# Side-chain swaps in an antibody Fv against the ACAP2 Arf-GAP domain

The target was the Arf-GAP domain of human ACAP2 (Arf-GAP with coiled-coil, ANK repeat and PH domain-containing protein 2). The site was a patch of loops and neighbouring helices where hydrophobic side chains lay among charged ones.

Target sequence: ESALQRVQCIPGNASCCDCGLADPRWASINLGITLCIECSGIHRSLGVHFSKVRSLTLDTWEPELLKLMCELGNDVINRVYEANVEKMGIKKPQPGQRQEKEAYIRAKYVERKFVDKYSISL

Starting Fv: VH: QVQLVQSGAEVKKPGASVKVSCKAFGYTFTNHEIHWVRQAPGQGLEWVGWIFPIIGETNYAQKFQGRVTMTRDTSISTAYMELSRLRSDDTAVYYCARHVILKRALDIWGQGTMVTVSS VL: DIQMTQSPSSVSASVGDRVTIACRASESVLKYLNWYQQRPGKAPQLLIYAASNLQSGVPSRFSGSGSGTDFTLTINSLQPEDFATYYCQQDLKLPLTFGGGTKLEIK

In silico complex, binder last:
């Protein structure tokens, strides 16, 4: 029915990809992930070359874009971008920790500090 | 199997416009940005801009802002670049290339389209 | 804009030689540095992405290294088909920018 309902039902998408806050209402359509409002704002600051943010409730969602989101999702993407988070002993930021979230998101997507070399080749 | 096939060479007069096509084969066209890069004779490579075909969003190098328009037709998996108000220094080979976000690289290139601008 | 400077602009070498091409960015590009090979009359082809990752189908004699501002492309045991021009390209910031190229000539 709604884009929000369809995208949130994909495994892993019921919580924000970066901080775990429930009921994420934003998405990055080039990364294929769902985001809470605060993490989405941080993603916008990365620039469109890194993350193309859209609202699941306020923007128009074409069928092809919904299909792309169904092919990706937080679980799939985090196997790449958070592949080494547990191994490195990195603690994911909690909801409400704005500075920690910003540092984490930049480390994750811009610096790619947690990526496994083999995951990129997927 | 994965390839980008571009339209043929063009000869134009100064002040005209040119529209180059780039048809994708062997992958899901809408899922990857298409970048346009040009190369003047004997020169290096110069980035023109990109289009993200799923939504039609574009980004152009400042040098081309106002003169370039990138579009796509998802039903035929084809991207287009139109350059207007042509000048002799727009003479170049124009390439389309697929940008893959996980690689952050232009991993598949079209064969190029020679655009010659002369009186 | 991030400026990319390649050196040397040209090099002559013999089959079997080891060749190293340098690329310097005007500011850090982290590991977002790609290498392309362009044979005469052909489109560029991706060789190396993310500084050191070999593109599928590229011979293992090609390798890349570096991070930040200084990067190298190395060709071990040069082959006749490696005659081409090589370009580096940064992918950290728009506009994407390329080095001026290094023309490799086989003696």
């Amino acid at each position: 029915e709604s884009a929000l309902q369809r995208v949130q039902c994909i495994p892993g998408n019921a919580s924000c990809c970066d901080c775990g806050l429930a009921d994420p209402r934003w998405a990055s359509i080039n990364l294929g992930i769902t985001l809470c409002i605060e993490c989405s704002g941080i993603h916008r600051s990365l620039g469109v070359h890194f993350s193309k943010v859209r609202s699941l409730t306020l923007d128009t969602w074409e069928p092809e874009l919904l299909k792309l989101m169904c092919e990706l999702g937080n679980d799939v993407i985090n196997r790449v971008y958070e592949a080494n988070v547990e191994k490195m002993g990195i603690k994911k930021p909690q909801p409400g920790q704005r500075q920690e979230k910003e540092a984490y998101i930049r480390a994750k997507y811009v610096e790619r500090k947690f990526v496994d070399k083999y995951s990129i080749s997927l | 199997q994965v390839q980008l096939v571009q339209s043929g060479a063009e000869v134009k007069k100064p002040g005209a416009s040119v529209k180059v096509s780039c048809k994708a084969f062997g992958y899901t066209f809408t899922n990857h940005e298409i970048h346009w890069v040009r190369q003047a004779p004997g020169q290096g490579l110069e980035w023109v801009g990109w289009i993200f075909p799923i939504i039609g969003e574009t980004n152009y190098a400042q040098k081309f802002q106002g003169r370039v328009t990138m579009t796509r037709d998802t039903s035929i998996s084809t991207a287009y670049m139109e350059l207007s108000r042509l000048r002799s220094d727009d003479t170049a080979v124009y390439y389309c290339a697929r940008h893959v976000i996980l690689k952050r690289a232009l991993d598949i290139w079209g064969q190029g389209t020679m655009v010659t601008v002369s009186s | 804009d991030i400026q990319m400077t390649q050196s040397p602009s040209s090099v002559s070498a013999s089959v079997g030689d080891r060749v190293t091409i340098a690329c310097r960015a005007s500011e850090s590009v982290l590991k977002y540095l790609n290498w392309y090979q362009q044979r005469p009359g052909k489109a560029p082809q991706l060789l190396i992405y993310a500084a050191s990752n070999l593109q599928s189908g590229v011979p293992s004699r090609f390798s890349g290294s570096g991070s930040g501002t200084d990067f190298t492309l190395t060709i071990n045991s040069l082959q006749p088909e490696d005659f081409a021009t090589y370009y580096c390209q940064q992918d950290l910031k728009l506009p994407l920018t390329f080095g001026g190229g290094t023309k490799l000539e086989i003696k």

Nothing was measured in the lab; every structure and outcome came from computational prediction. Numbering is sequential along each chain. Binder residues are labelled VH or VL, and unlabelled residues are the target's.

In the starting model, VH CDR-H1 and CDR-H2 faced Ile29, Lys52, Arg54 and the helix bearing Glu64 and Leu68. CDR-H3 and the VL loops gathered around His49, Phe50 and Arg112. Each design was made from the best so far, the incumbent, and compared with it.

## 1. VL D91F

VL Asp91, in CDR-L3, hydrogen-bonded to His49 through both backbone and side chain. With phenylalanine there, the Fv was predicted to bind far worse. No reliable pose emerged, but a large ring may not fit where the small polar residue sat.

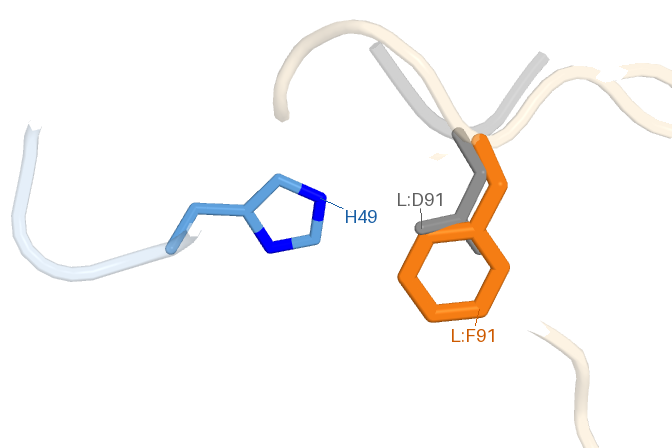
VL D91F beside target His49, with the old side chain gray, the new one orange and the target blue. Dashes in these pictures mark polar contacts in a single prediction; the text counts only contacts that most of the models share.

## 2. VL D91H

The same partner of His49 became histidine. This design was predicted to bind worse, and the starting Fv remained the incumbent. VL His91 found no lasting contact. VL Tyr49 reached Ile120, but the VH Glu57 salt bridge to Arg54 and the VL Leu92 contact with Phe50 were lost. Even a polar ring seemed a poor substitute for aspartate.

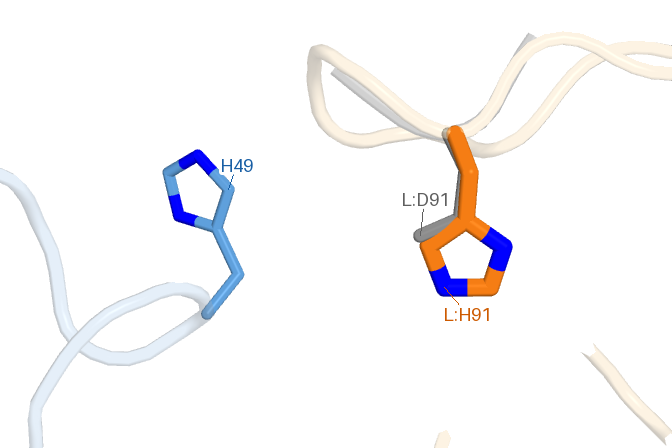
VL D91H beside target His49.

## 3. VH E57Y

Tyrosine replaced VH Glu57, the CDR-H2 residue that formed a salt bridge with Arg54. Predicted binding was much weaker. The tyrosine only grazed Arg54, and VL Leu92 left Phe50, while CDR-L2 picked up Ser119. Losing the charge pair was the likeliest cost.

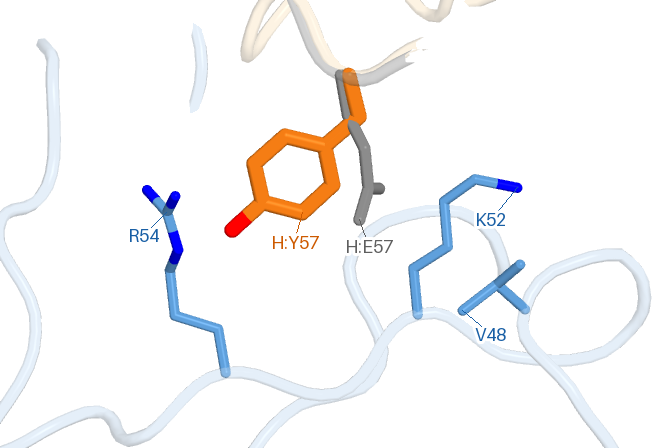
VH E57Y with target Val48, Lys52 and Arg54.

## 4. VH E33M + VH E57V

VH Glu33 in CDR-H1 paired with Lys52, as VH Glu57 did with Arg54. Making both hydrophobic was expected to hurt badly, and the complex could not be placed with confidence. Two basic target residues had presumably lost their counter-charges, though the share of each swap was unknown.

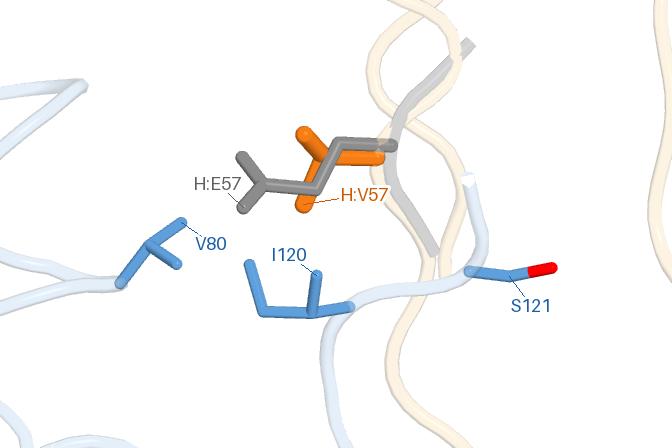
VH E57V, with the old binder laid onto the new pose, and target Val80, Ile120 and Ser121.

## 5. VH R104S + VL L92V + VL L94N

VH Arg104, in CDR-H3, hydrogen-bonded to His49 and lay against His49, Phe50 and Arg112. In CDR-L3, VL Leu92 touched Phe50 and VL Leu94 touched His49. The triple swap was predicted to bind far more weakly and gave no dependable pose. Together, the smaller or more polar side chains probably left this target loop poorly covered.

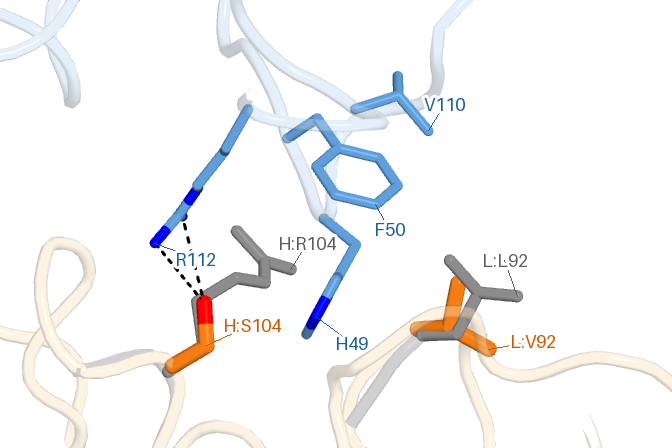
VH R104S and VL L92V with target His49, Phe50, Val110 and Arg112.

## 6. VH N31F

VH Asn31, in CDR-H1, rested against Leu68 and was swapped for phenylalanine. The design was predicted to bind better and became the incumbent. The ring spanned Lys67, Leu68 and Glu71, and VH Ile54 also reached Leu68. A broad nonpolar face likely suited the leucine and the aliphatic stems of its charged neighbours better than a small amide had.

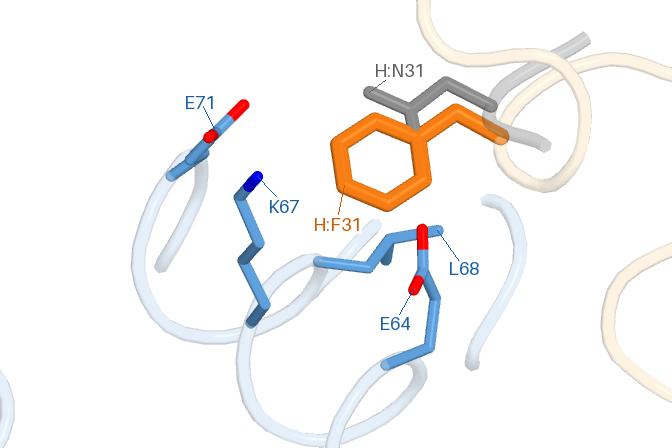
VH N31F with target Glu64, Lys67, Leu68 and Glu71.

## 7. VH F52Q + VH R104I

VH Phe52, in CDR-H2, nestled against Ile29, Asn30 and Lys52. It became glutamine, while VH Arg104, beside His49, Phe50 and Arg112, became isoleucine. The pair was expected to hurt severely. With no trustworthy pose, I could only suspect that disturbing two packed patches at once was too much.

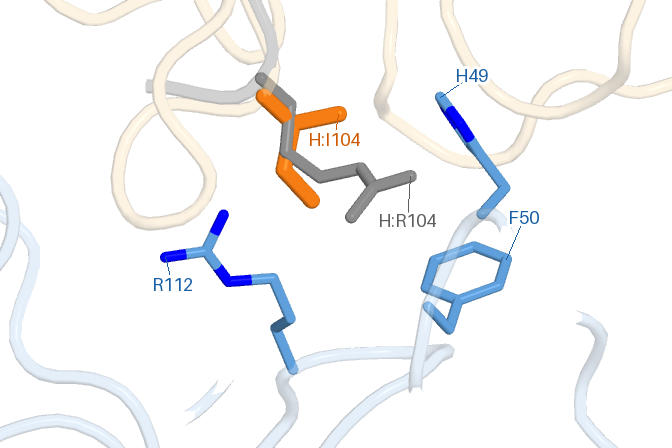
VH R104I with target His49, Phe50 and Arg112.

## 8. VL Y32F

VL Tyr32, in CDR-L1, lay against Phe50, Val110 and Arg112, and hydrogen-bonded to Arg112 and the backbone of Tyr109 and Val110. Without its hydroxyl, the Fv was predicted to bind more weakly. Phenylalanine kept the ring contacts but none of the hydrogen bonds, and VH Ile101 came away from Asn30 and Leu31. The hydroxyl appeared to help seat the Fv.

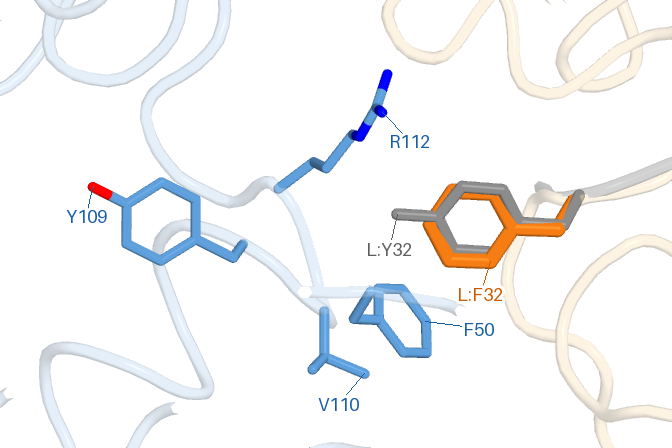
VL Y32F with target Phe50, Tyr109, Val110 and Arg112.

## 9. VH R104I

This time isoleucine alone replaced VH Arg104, which bonded to His49 but also sat near the like charge of Arg112. The prediction was for worse binding. Isoleucine kept Phe50 and Arg112 but lost His49. VH Ile101 also left Asn30 and Leu31, and VL Tyr32 lost its bond to Tyr109. Any relief of repulsion was apparently outweighed. The drop was milder than in design 7, suggesting that VH F52Q had added harm there.

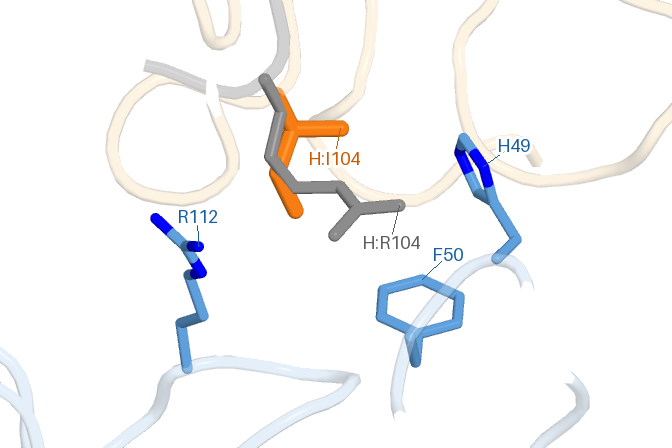
VH R104I with target His49, Phe50 and Arg112.

## 10. VH I54R + VH E57I + VL L96N

VH Ile54, in CDR-H2, contacted Glu64, Leu65 and Leu68, VH Glu57 paired with Arg54, and VL Leu96 in CDR-L3 just brushed His49. Swapping all three gave far weaker predicted binding and no credible pose. Removing the acid and putting a charge near the helix's leucines were both plausible costs, but could not be separated.

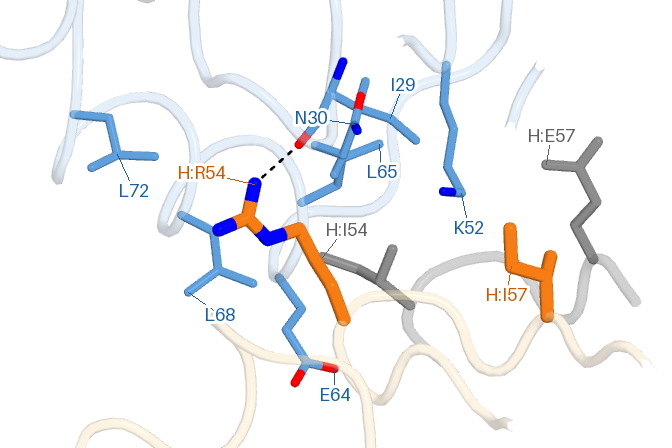
VH I54R and VH E57I with target residues including Ile29, Lys52, Glu64, Leu65 and Leu68.

## 11. VH T30L + VH R104L

Leucines replaced VH Thr30, a CDR-H1 residue hydrogen-bonded to Glu64, and VH Arg104, hydrogen-bonded to His49. The design was predicted to bind about as well as the incumbent and was not kept.

VH Leu30 still touched Glu64, and VH Leu104 reached His49, Phe50 and Arg112, both without hydrogen bonds. VH Ile55 gained Leu65, while VH Ile101 and VL Tyr32 shed some contacts. Leucine may have stood in for arginine better than isoleucine because it still covered His49, although compensation by VH T30L remained possible.

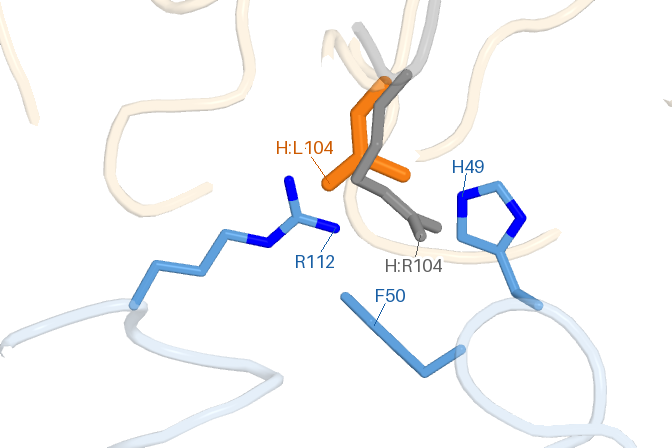
VH R104L with target His49, Phe50 and Arg112.

## 12. VH T28Y + VH F52K + VL L94T

VH Thr28, in CDR-H1, skimmed Glu64, VH Phe52 sat against Ile29, Asn30 and Lys52, and VL Leu94 met His49. These swaps were expected to hurt greatly, and the pose was too uncertain to read. Trading a ring for a lysine beside target Lys52 was a natural suspect, though it was never tested alone.

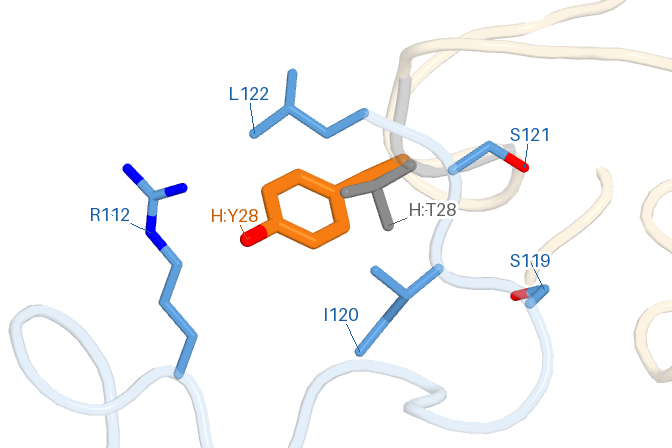
VH T28Y, with the old binder laid onto the new pose, and target Arg112 and Ser119 through Leu122.

## 13. VL Y32I + VL D91L

Aliphatic residues replaced VL Tyr32, which bonded to Tyr109, Val110 and Arg112, and VL Asp91, which bonded to His49. The Fv was predicted to bind far worse. No reliable contacts could be assigned, but the result agreed with the single swaps, where both positions seemed to prefer their original polar residues.

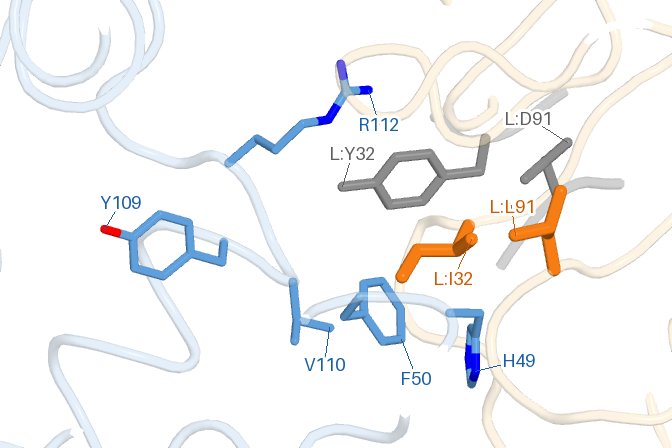
VL Y32I and VL D91L with target His49, Phe50, Tyr109, Val110 and Arg112.

## 14. VL K93Q

VL Lys93, in CDR-L3, had no consistent contact with the target. Glutamine left predicted binding essentially unchanged, so the incumbent stayed. The new residue only brushed His49, whose hydrogen bonds rearranged: those from VL Asp91 and one from VH Arg104 disappeared, and one from the VL Leu92 backbone appeared. These bonds looked exchangeable, so the preference for VL Asp91 may have reflected size or charge as well.

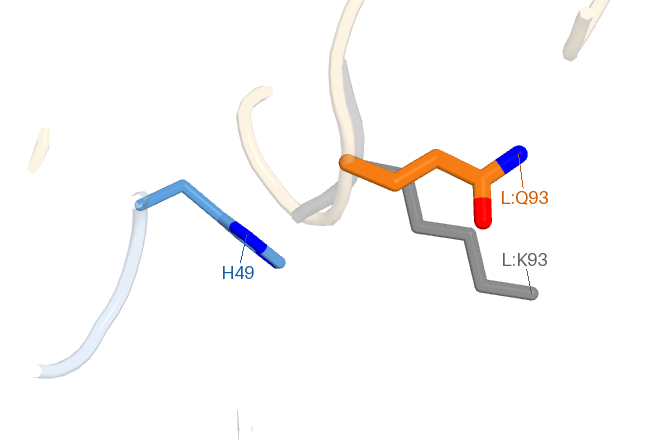
VL K93Q beside target His49.

## 15. VH I54V + VH H99Y

VH Ile54, against Glu64, Leu65 and Leu68, was shortened to valine, and VH His99 in CDR-H3, which scarcely reached His49, became tyrosine. This design was predicted to bind more tightly, and both swaps were carried forward.

VH Tyr99 made fuller contact with His49, and VH Val54 kept Glu64 and Leu65 but not Leu68. VH Arg104 stopped packing against His49, and VL Tyr32 lost its bond to Arg112. The larger ring at His49 offered a plausible explanation, but neither swap was isolated.

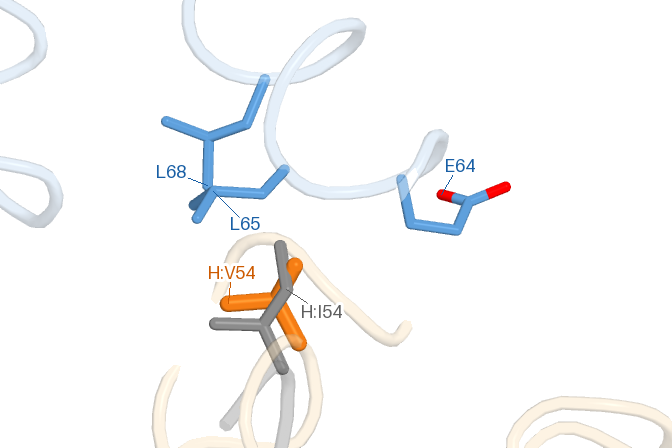
VH I54V with target Glu64, Leu65 and Leu68.

## 16. VH I55V + VL S52D + VL N53T

VH Ile55, in CDR-H2, touched Ile29. In CDR-L2, VL Ser52 had no stable contact, and VL Asn53 grazed Lys117, Ile120 and Ser121. Together the swaps were expected to help slightly, and the design became the incumbent. VL Asp52 formed a salt bridge with Lys117, VH Val55 met both Ile29 and Leu65, and VL Thr53 only skimmed Lys117. The new charge pair or the adjusted packing could have supplied the small gain.

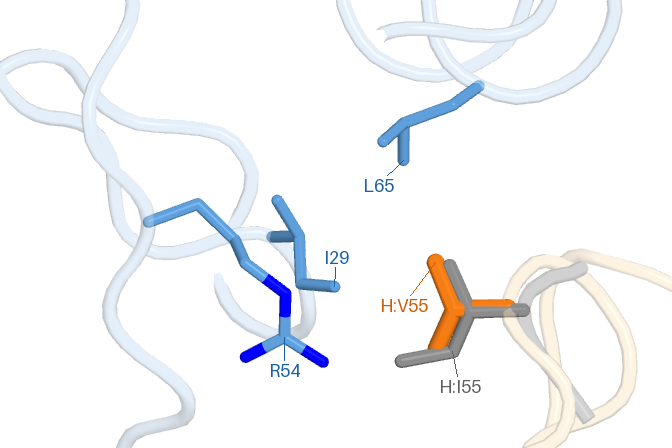
VH I55V with target Ile29, Arg54 and Leu65.

## 17. VH W50E

VH Trp50, in CDR-H2, lay across Val48 and Lys52. Swapping it for glutamate made no clear difference to predicted binding, and the tryptophan stayed. VH Glu50 and VH Glu57 both formed salt bridges with Lys52, and VL Asp91 packed against His49, while VL Leu30 left Glu111. Charge pairing apparently made up for the lost aromatic surface.

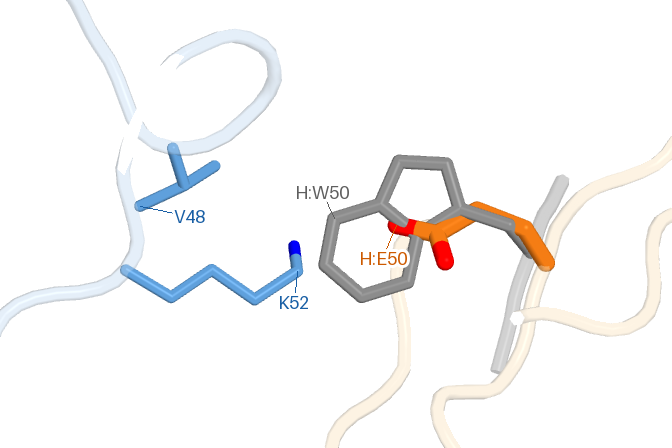
VH W50E with target Val48 and Lys52.

## The final design

Design 16 was the best overall and was predicted to bind far better than the starting Fv. It carried VH N31F + VH I54V + VH I55V + VH H99Y + VL S52D + VL N53T, and its interface was modelled with confidence.

Final Fv: VH: QVQLVQSGAEVKKPGASVKVSCKAFGYTFTFHEIHWVRQAPGQGLEWVGWIFPVVGETNYAQKFQGRVTMTRDTSISTAYMELSRLRSDDTAVYYCARYVILKRALDIWGQGTMVTVSS VL: DIQMTQSPSSVSASVGDRVTIACRASESVLKYLNWYQQRPGKAPQLLIYAADTLQSGVPSRFSGSGSGTDFTLTINSLQPEDFATYYCQQDLKLPLTFGGGTKLEIK

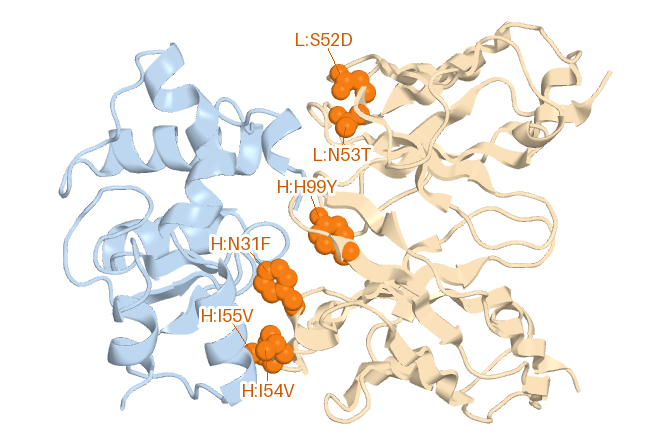
The whole final complex, with the target pale blue, the binder pale orange and side chains that differ from the start as orange spheres.

## What this target wants from a binder

The predictions favored acids opposite the target's basic residues Lys52, Arg54 and Lys117. The clearest case was VH Glu57 at Arg54; VH Glu33 at Lys52 and VL Asp52 at Lys117 were supported only by combined swaps.

They also favored nonpolar cover over Ile29 and the Leu65–Leu68 surface. VH Phe31 gave the only gain traced to a single swap, VH Phe52 looked worth keeping, and valines sufficed at VH 54 and 55. VH 50 accepted either tryptophan or glutamate.

Around His49, Phe50 and Arg112, the favored set was VL Tyr32 with its hydroxyl, the compact VL Asp91, and a side chain at VH 104 that reached His49, either arginine or possibly leucine. VH Tyr99 joined them as part of a favorable pair. VH Ile101 and VH Leu102 made backbone hydrogen bonds to Arg112 but were never varied.

The predictions argued against rings at VL 91, removing the VL Tyr32 hydroxyl, isoleucine at VH 104 and giving up the acid at VH 57. Less directly, they also disfavored polar replacements for VH Phe52 and thinning several contacts around His49 and Phe50 at once.